A binder at this site has to cover exposed methionine, isoleucine and leucine side chains while accommodating the lysines, arginines and glutamates around them. Nonpolar surface gains from being shielded from water, whereas a shielded charge needs a partner. The target is a bacterial GIY-YIG domain-containing protein, and the sequence shown may be a single domain of it.

Target sequence: MYYFYILRCSDSSLYCGMTSNLEKRVGEHNSNSSKGAKYLRSKKPVVLVYSETFPDIKTAMNRELQIKRWTKDKKEALIKGDVELLKKL

Starting minibinder, 94 residues: DPLIDATAREYEEAVARRNPAKAESFAREGRQLLREIRRGRTEEERTAATERAMDKLQAHAQRNREGFSPEDLMDVIEDGLELMTHVVVELRSQ

Predicted starting complex, target first:
């Protein structure tokens, strides 16, 4: 199983990623180790706020590409599950 | 190209943390793939180039899997894919 995910950063910004192991990856991003994304080092702690599952890595990556291009407002609507707001945005 | 150079250096560091001997070759492949993505004129072209780049990176990783645990090899692939999507988004905002 593969995951698309969205993290809430300490500065309230959103980070999108994909991984085969959510718990491990979120732990890496929050750790003092260098295994987490460099962009997130100054934005810890990060909190998992949204995820979707996929059977293969290519579909998870394509979902990440799709959503990463969205505005913050559209990503926030997705996180909330506000389907009507998503349709407008 | 500063975006590609910075991204390739970040990838080199990520690979080096798992196997230093592999870092240069993976960064070189990554840089080439990022250049291919940058050539896209539209978001659609860049998305298609990213899909091809993903396949090429996975193939490179399989050819070079010696010296990685299976978990570390997957981490290297995932790191590369995350960095590719970062470049795609940054190019849109420029």
């Amino acid at each position: 199983m593969y995951y698309f995910y969205i993290l809430r950063c300490s500065d309230s910004s959103l980070y999108c990623g994909m991984t085969s192991n959510l718990e491990k990856r979120v732990g890496e991003h929050n750790s003092n180790s260098s295994k987490g994304a460099k962009y997130l080092r100054s934005k810890k702690p990060v909190v998992l706020v949204y995820s979707e599952t996929f059977p293969d890595i290519k579909t998870a990556m394509n979902r990440e590409l799709q959503i990463k291009r969205w505005t913050k407002d559209k990503k926030e609507a997705l996180i909330k599950g506000d389907v009507e707001l998503l349709k407008k945005l | 190209d500063p975006l590609i150079d910075a991204t390739a250096r970040e990838y080199e560091e990520a690979v080096a943390r798992r196997n230093p001997a592999k870092a240069e070759s993976f960064a070189r492949e990554g840089r080439q793939l990022l250049r291919e993505i940058r050539r896209g004129r539209t978001e659609e072209e860049r998305t298609a180039a990213t899909e091809r780049a993903m396949d090429k990176l996975q193939a490179h990783a399989q050819r070079n899997r010696e010296g990685f645990s299976p978990e570390d090899l997957m981490d290297v692939i995932e790191d590369g894919l995350e960095l590719m999507t970062h470049v795609v988004v940054e190019l849109r905002s420029q």

All structures here are models, and the effects on binding are estimated from them without experimental testing.

In the starting model, binder helix 3 lies against target Lys58, Met61 and Asn62. Helix 4 runs from target Lys24 and Arg25, past Met18, to Leu65, Lys68 and Arg69, while helix 1 reaches target Ser34 and Lys38. Every swap is made in the binder. Each design is built from and compared with the reference, the best design so far, which is initially the starting sequence.

With tyrosine in place of Glu51, the design comes out level with the reference in the prediction. Both side chains rest against target Lys58 and hydrogen-bond to Asn62. The ring adds some contact with Asn62 but seems to do much the same job, and Glu51 stays.

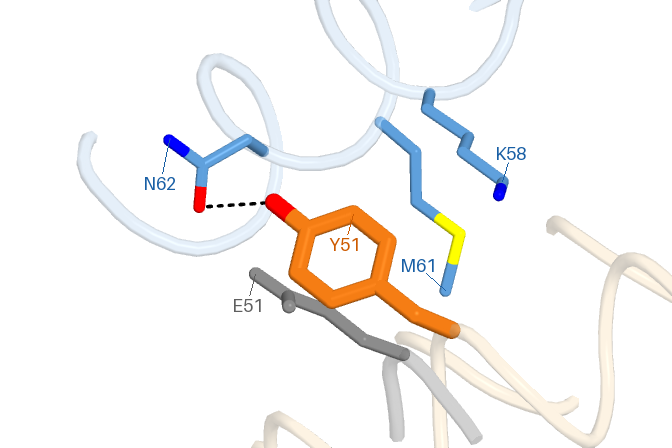
Tyrosine (orange) in place of Glu51 (gray), with target Lys58, Met61 and Asn62 in blue. The close-ups each come from a single predicted structure, whose polar contacts are dashed; some don't hold up in repeat predictions, and the text doesn't count them.

Phenylalanine in place of Gln58 leaves the modelled interaction about as strong as before. The glutamine only grazes target Ile57, whereas the ring settles against it. Elsewhere, binder Glu51 loses its hydrogen bond to target Asn62, which may offset the gain. The swap is not kept.

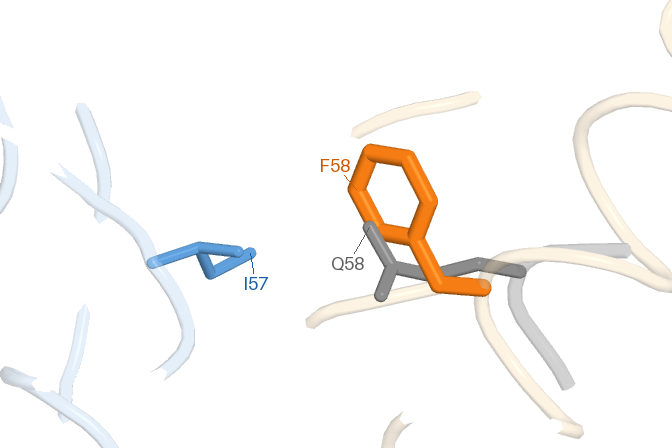
Phenylalanine in place of Gln58, beside target Ile57.

Isoleucine in place of Thr50 makes no appreciable difference to the prediction. It keeps the threonine's contact with target Met61 and also reaches Leu65. The added nonpolar contact brings no evident benefit, so the reference is unchanged.

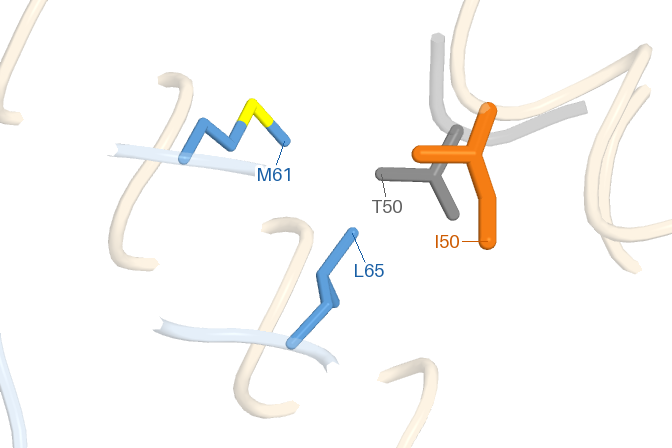
Isoleucine in place of Thr50, with target Met61 and Leu65.

The next design has leucine in place of Glu78 and serine in place of Glu82, and it comes out far ahead in the prediction. Glu78 hydrogen-bonds to target Thr19 and Ser20; leucine gives up those bonds and nestles among Tyr2, Met18, Thr19, Ser20 and Ile57. At position 82, a hydrogen bond to target Tyr15 and a salt bridge to Arg25 give way to hydrogen bonds with Glu64 and, through the backbone, Lys68.

Plausibly, the glutamates cost more to remove from water than their polar contacts repay, while leucine suits the partly nonpolar patch and serine fits beside an acidic residue. Neither swap is tested alone, so the gain belongs to the pair. This design becomes the reference.

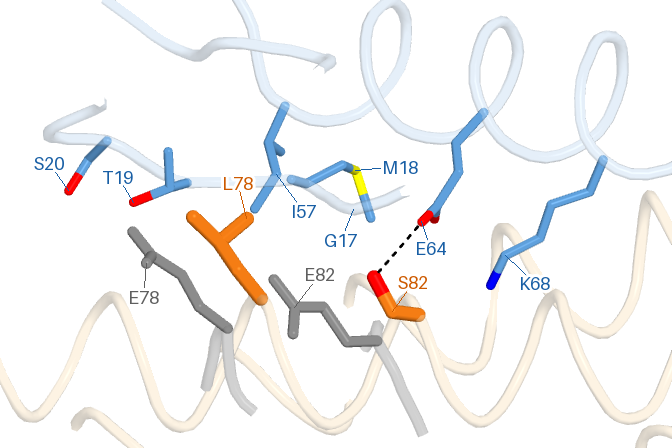
Leucine in place of Glu78 and serine in place of Glu82, with target Met18, Thr19, Ser20, Ile57, Glu64 and Lys68.

Glutamine in place of Glu43, together with tryptophan in place of Glu51, ties with the reference in the prediction. Position 43 loses its salt bridge to target Arg69. The tryptophan spreads over target Lys58, Met61 and Asn62 but forfeits a salt bridge to Lys58 and a hydrogen bond to Asn62. Broader coverage may balance the polar losses, and neither swap is retained.

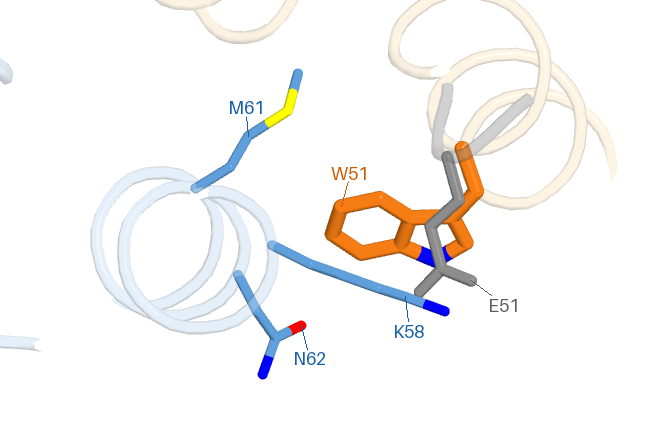
Tryptophan in place of Glu51, with target Lys58, Met61 and Asn62.

With alanine in place of Arg17, the modelled interaction gets stronger. The arginine hydrogen-bonds to the backbone of target Ser34, but it also holds a positive charge near target Arg41. Alanine sits against Ser34 and Lys35 without that repulsion, which probably outweighs the lost bond. Ala17 joins the reference.

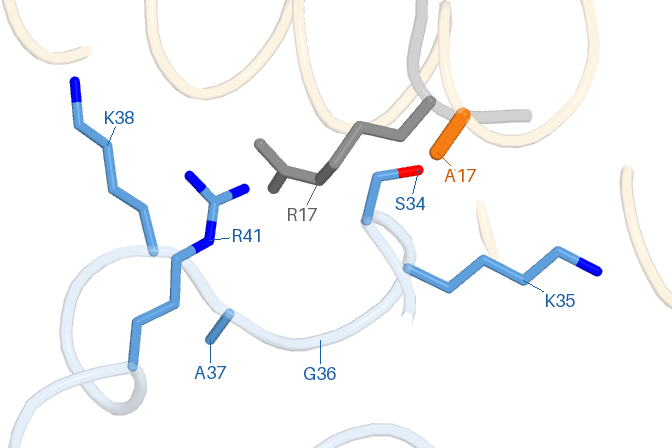
Alanine in place of Arg17, with target Ser34, Lys35, Lys38 and Arg41.

Aspartate in place of Glu71 and tyrosine in place of Leu78 put the design far behind in the prediction. The shorter acid loses the salt bridge to target Lys24. Tyrosine keeps the leucine's contacts with target Tyr2, Thr19, Ser20 and Ile57 and adds Met18, yet binder helix 3 loses contacts with target Asn62, Leu65 and Arg69. The larger ring may disturb how the binder sits, though this design alone cannot separate the swaps. Both are dropped.

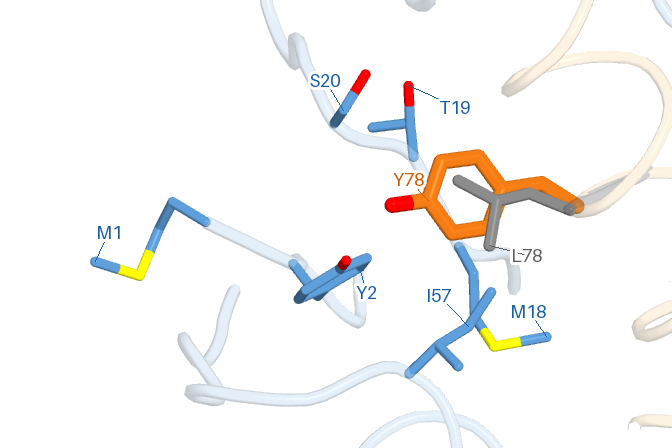
Tyrosine in place of Leu78, with target Tyr2, Met18, Thr19, Ser20 and Ile57.

Pairing asparagine in place of Glu10 with aspartate in place of Glu71 leaves the prediction essentially unchanged. Position 10 only skims target Lys38 with either side chain, and this time Asp71 keeps the salt bridge to target Lys24. That tolerance points to Tyr78 as the likelier cause of the preceding loss. The reference stands.

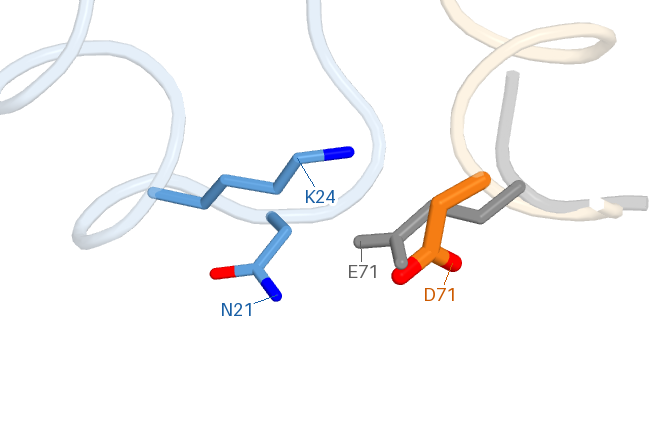
Aspartate in place of Glu71, with target Asn21 and Lys24.

With alanine in place of Arg28, the design is neither ahead nor behind in the prediction. This position lies on binder helix 2, where neither side chain makes lasting contact with the target, so little effect is expected. Arg28 stays.

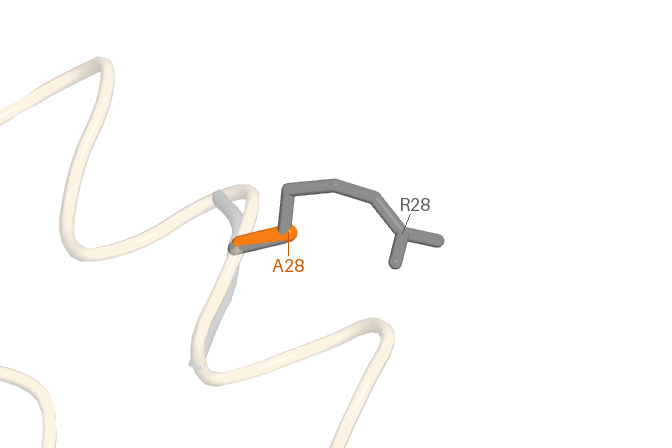
Alanine in place of Arg28, with no target residue near enough to be drawn.

Glutamine in place of Glu13 and lysine in place of Val88 make the modelled interaction weaker. The neutral amide loses the salt bridge to target Lys38. Lys88 still touches target Leu65, as valine does, but sets a charged side chain against a nonpolar one, and helix 3 loses contacts with target Asn62, Leu65 and Arg69. Either swap could be responsible, and neither is kept.

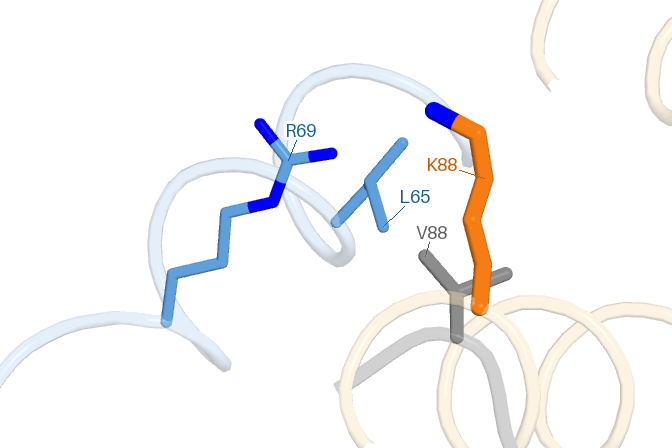
Lysine in place of Val88, with target Leu65 and Arg69.

A design with serine in place of Ala17 and glutamine in place of Glu71 comes out about even in the prediction. Serine, also small, keeps the contacts with target Ser34 and Lys35. Gln71 stays against target Lys24 without a salt bridge, while binder Asp72 forms one with that lysine and may compensate. The reference is unchanged.

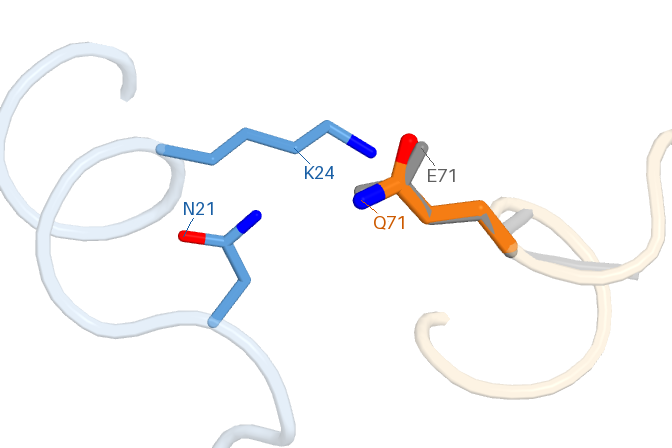
Glutamine in place of Glu71, with target Asn21 and Lys24.

With tyrosine in place of Glu13, the modelled interaction holds steady. The salt bridge to target Lys38 gives way to contact with Ser34 and Lys38 and a hydrogen bond to Arg41. This looks like an even exchange, and Glu13 remains.

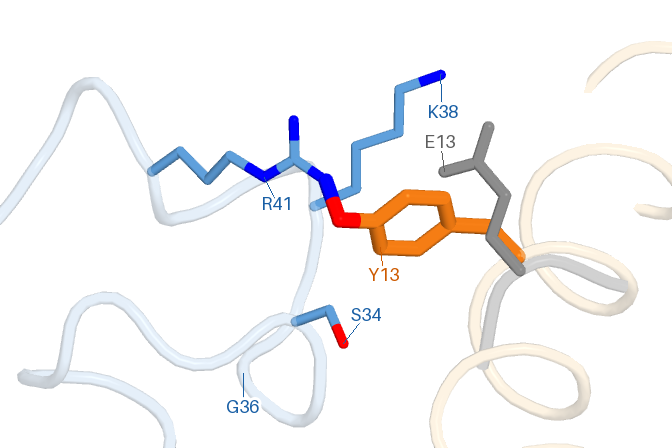
Tyrosine in place of Glu13, with target Ser34, Lys38 and Arg41.

Leucine in place of Thr50 comes out ahead in the prediction. Both residues touch target Met61, and leucine offers that flexible side chain a wholly nonpolar partner. Hydrophobicity alone is an incomplete explanation, since isoleucine makes no difference in the starting design. Leucine branches farther from the backbone and favors helices more, which may matter, as may the changed reference. Elsewhere, binder Glu71 gains a hydrogen bond to target Asn21, while binder Leu78 loses touch with target Tyr2 and Ser20. Leu50 is carried forward.

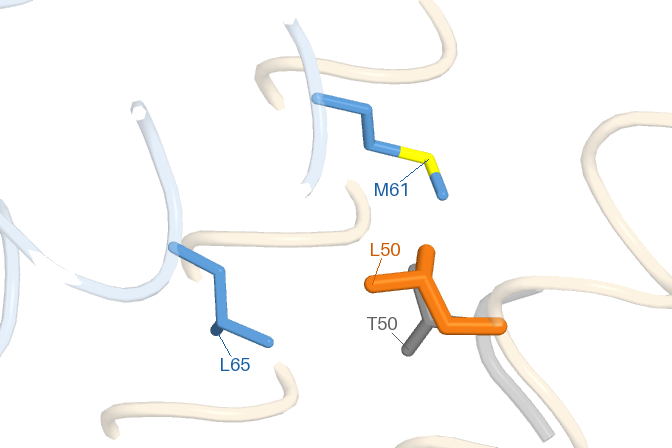
Leucine in place of Thr50, with target Met61 and Leu65.

With tryptophan in place of Leu50 and methionine in place of Val89, the modelled interaction gets much weaker. Trp50 still meets target Met61, and Met89 adds target Arg69 to the valine's contact with Lys68, so the local contacts do not explain the loss. Binder Glu51 and Met54 do lose touch with target Lys58 and Ile57, respectively, suggesting that added bulk at one or both positions shifts helix 3. Both swaps are dropped.

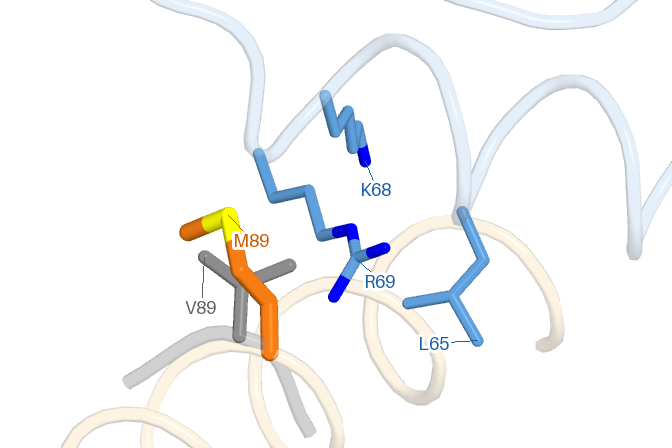
Methionine in place of Val89, with target Leu65, Lys68 and Arg69.

Aspartate in place of Leu50 falls behind in the prediction. Leucine leans on target Met61, whereas aspartate finds no stable partner, and binder Glu43 loses its salt bridge to target Arg69. A short, charged side chain is probably a poor match for the methionine surface. Leu50 stays.

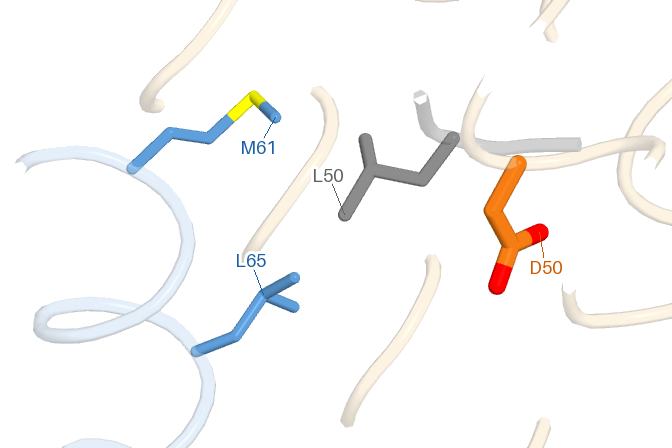
Aspartate in place of Leu50, with target Met61 and Leu65.

Glutamine in place of Met74 gives much the same prediction as the reference. The methionine's nonpolar contact with target Tyr2 and Ile57 is traded for a hydrogen bond to Tyr2, and binder Leu78 regains contact with target Tyr2 and Ser20. Either chemistry seems acceptable here, and the swap is not adopted.

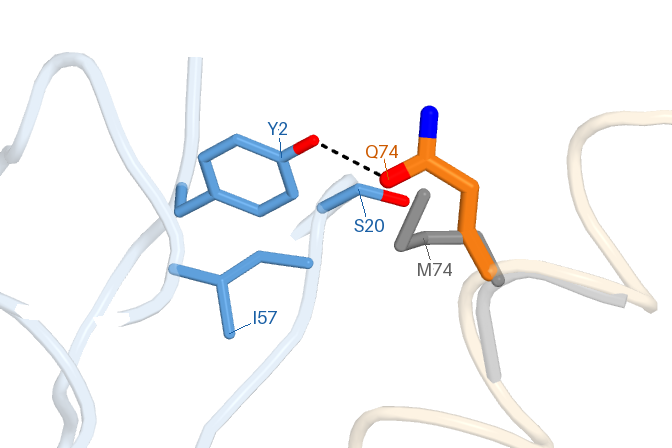
Glutamine in place of Met74, with target Tyr2, Ser20 and Ile57.

Tyrosine in place of Ala17, combined with tyrosine in place of Val88, leaves the design far behind in the prediction. Tyr17 keeps contact with target Lys35 but loses Ser34, while Tyr88 stays on target Leu65 and adds a hydrogen bond to Arg69. These modest changes do not account for so large a loss, though either ring may be too bulky for its site. The reference keeps alanine and valine.

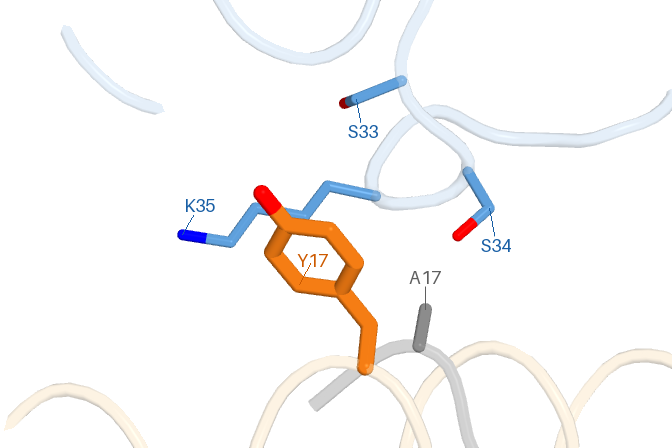
Tyrosine in place of Ala17, with target Ser33, Ser34 and Lys35.

When the design carries tryptophan in place of Met54 and glutamine in place of Glu71, the modelled interaction becomes far weaker. Methionine lies across target Ile57, Lys58 and Met61; tryptophan leaves Ile57 and Lys58 to touch Met61 and Asn62. Gln71 loses the salt bridge to target Lys24 and hydrogen-bonds to Ser20 instead of Asn21. Because Gln71 is tolerated alongside Ser17, the tryptophan is the likelier cause, although it is not tested alone. Neither swap is kept.

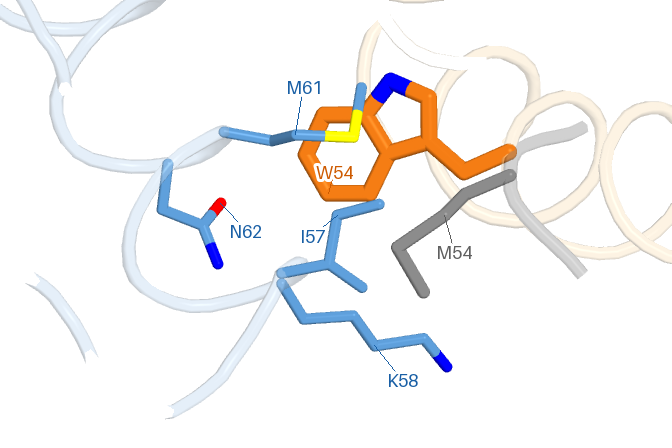
Tryptophan in place of Met54, with target Ile57, Lys58, Met61 and Asn62.

The best design overall has alanine in place of Arg17, leucine in place of Thr50, leucine in place of Glu78 and serine in place of Glu82. It comes out far ahead of the start in the prediction, and its interface is modelled with confidence.

Final sequence: DPLIDATAREYEEAVAARNPAKAESFAREGRQLLREIRRGRTEEERTAALERAMDKLQAHAQRNREGFSPEDLMDVILDGLSLMTHVVVELRSQ

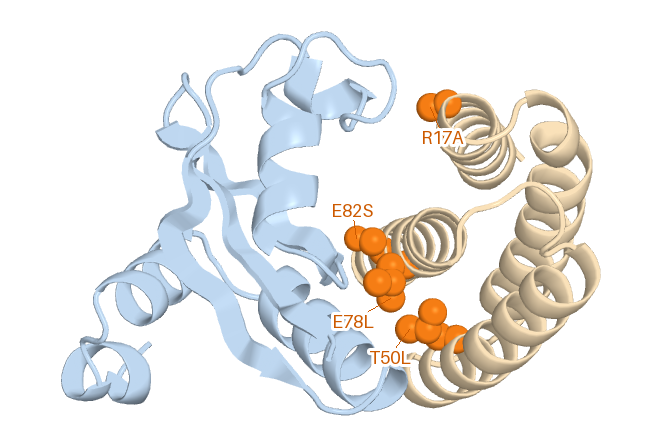
The final complex, with the target in pale blue, the binder in pale orange and the side chains that differ from the start as orange spheres.

For this target, the predictions favor an interface carried by medium-sized nonpolar side chains on binder helices 3 and 4. Leu50, Met54 and Leu81 gather around target Met61, Leu78 covers target Met18, Thr19 and Ile57, and Val88 and Val89 meet target Leu65 and Lys68. The largest predicted gain comes from combining Leu78 with a small, neutral hydrogen-bonding residue, Ser82, beside target Glu64 and Lys68. On helix 1, position 17 does best with a small, uncharged residue, alanine or serine, against target Ser34 and Lys35.

Around this center, binder Glu13, Glu43, Glu51, Glu71 and Asp79 pair with target Lys38, Arg69, Lys58, Lys24 and Arg25, respectively. Several of these acids can be exchanged with little predicted effect, so the rim appears forgiving. The predictions argue against keeping both glutamates at 78 and 82, against aspartate at 50, and against arginine at 17, close to the target's own positive charge. They also suggest caution with lysine at 88 and with large aromatic rings at 17, 50, 54, 78 and 88, although each of those falls behind in a design that carries a second swap.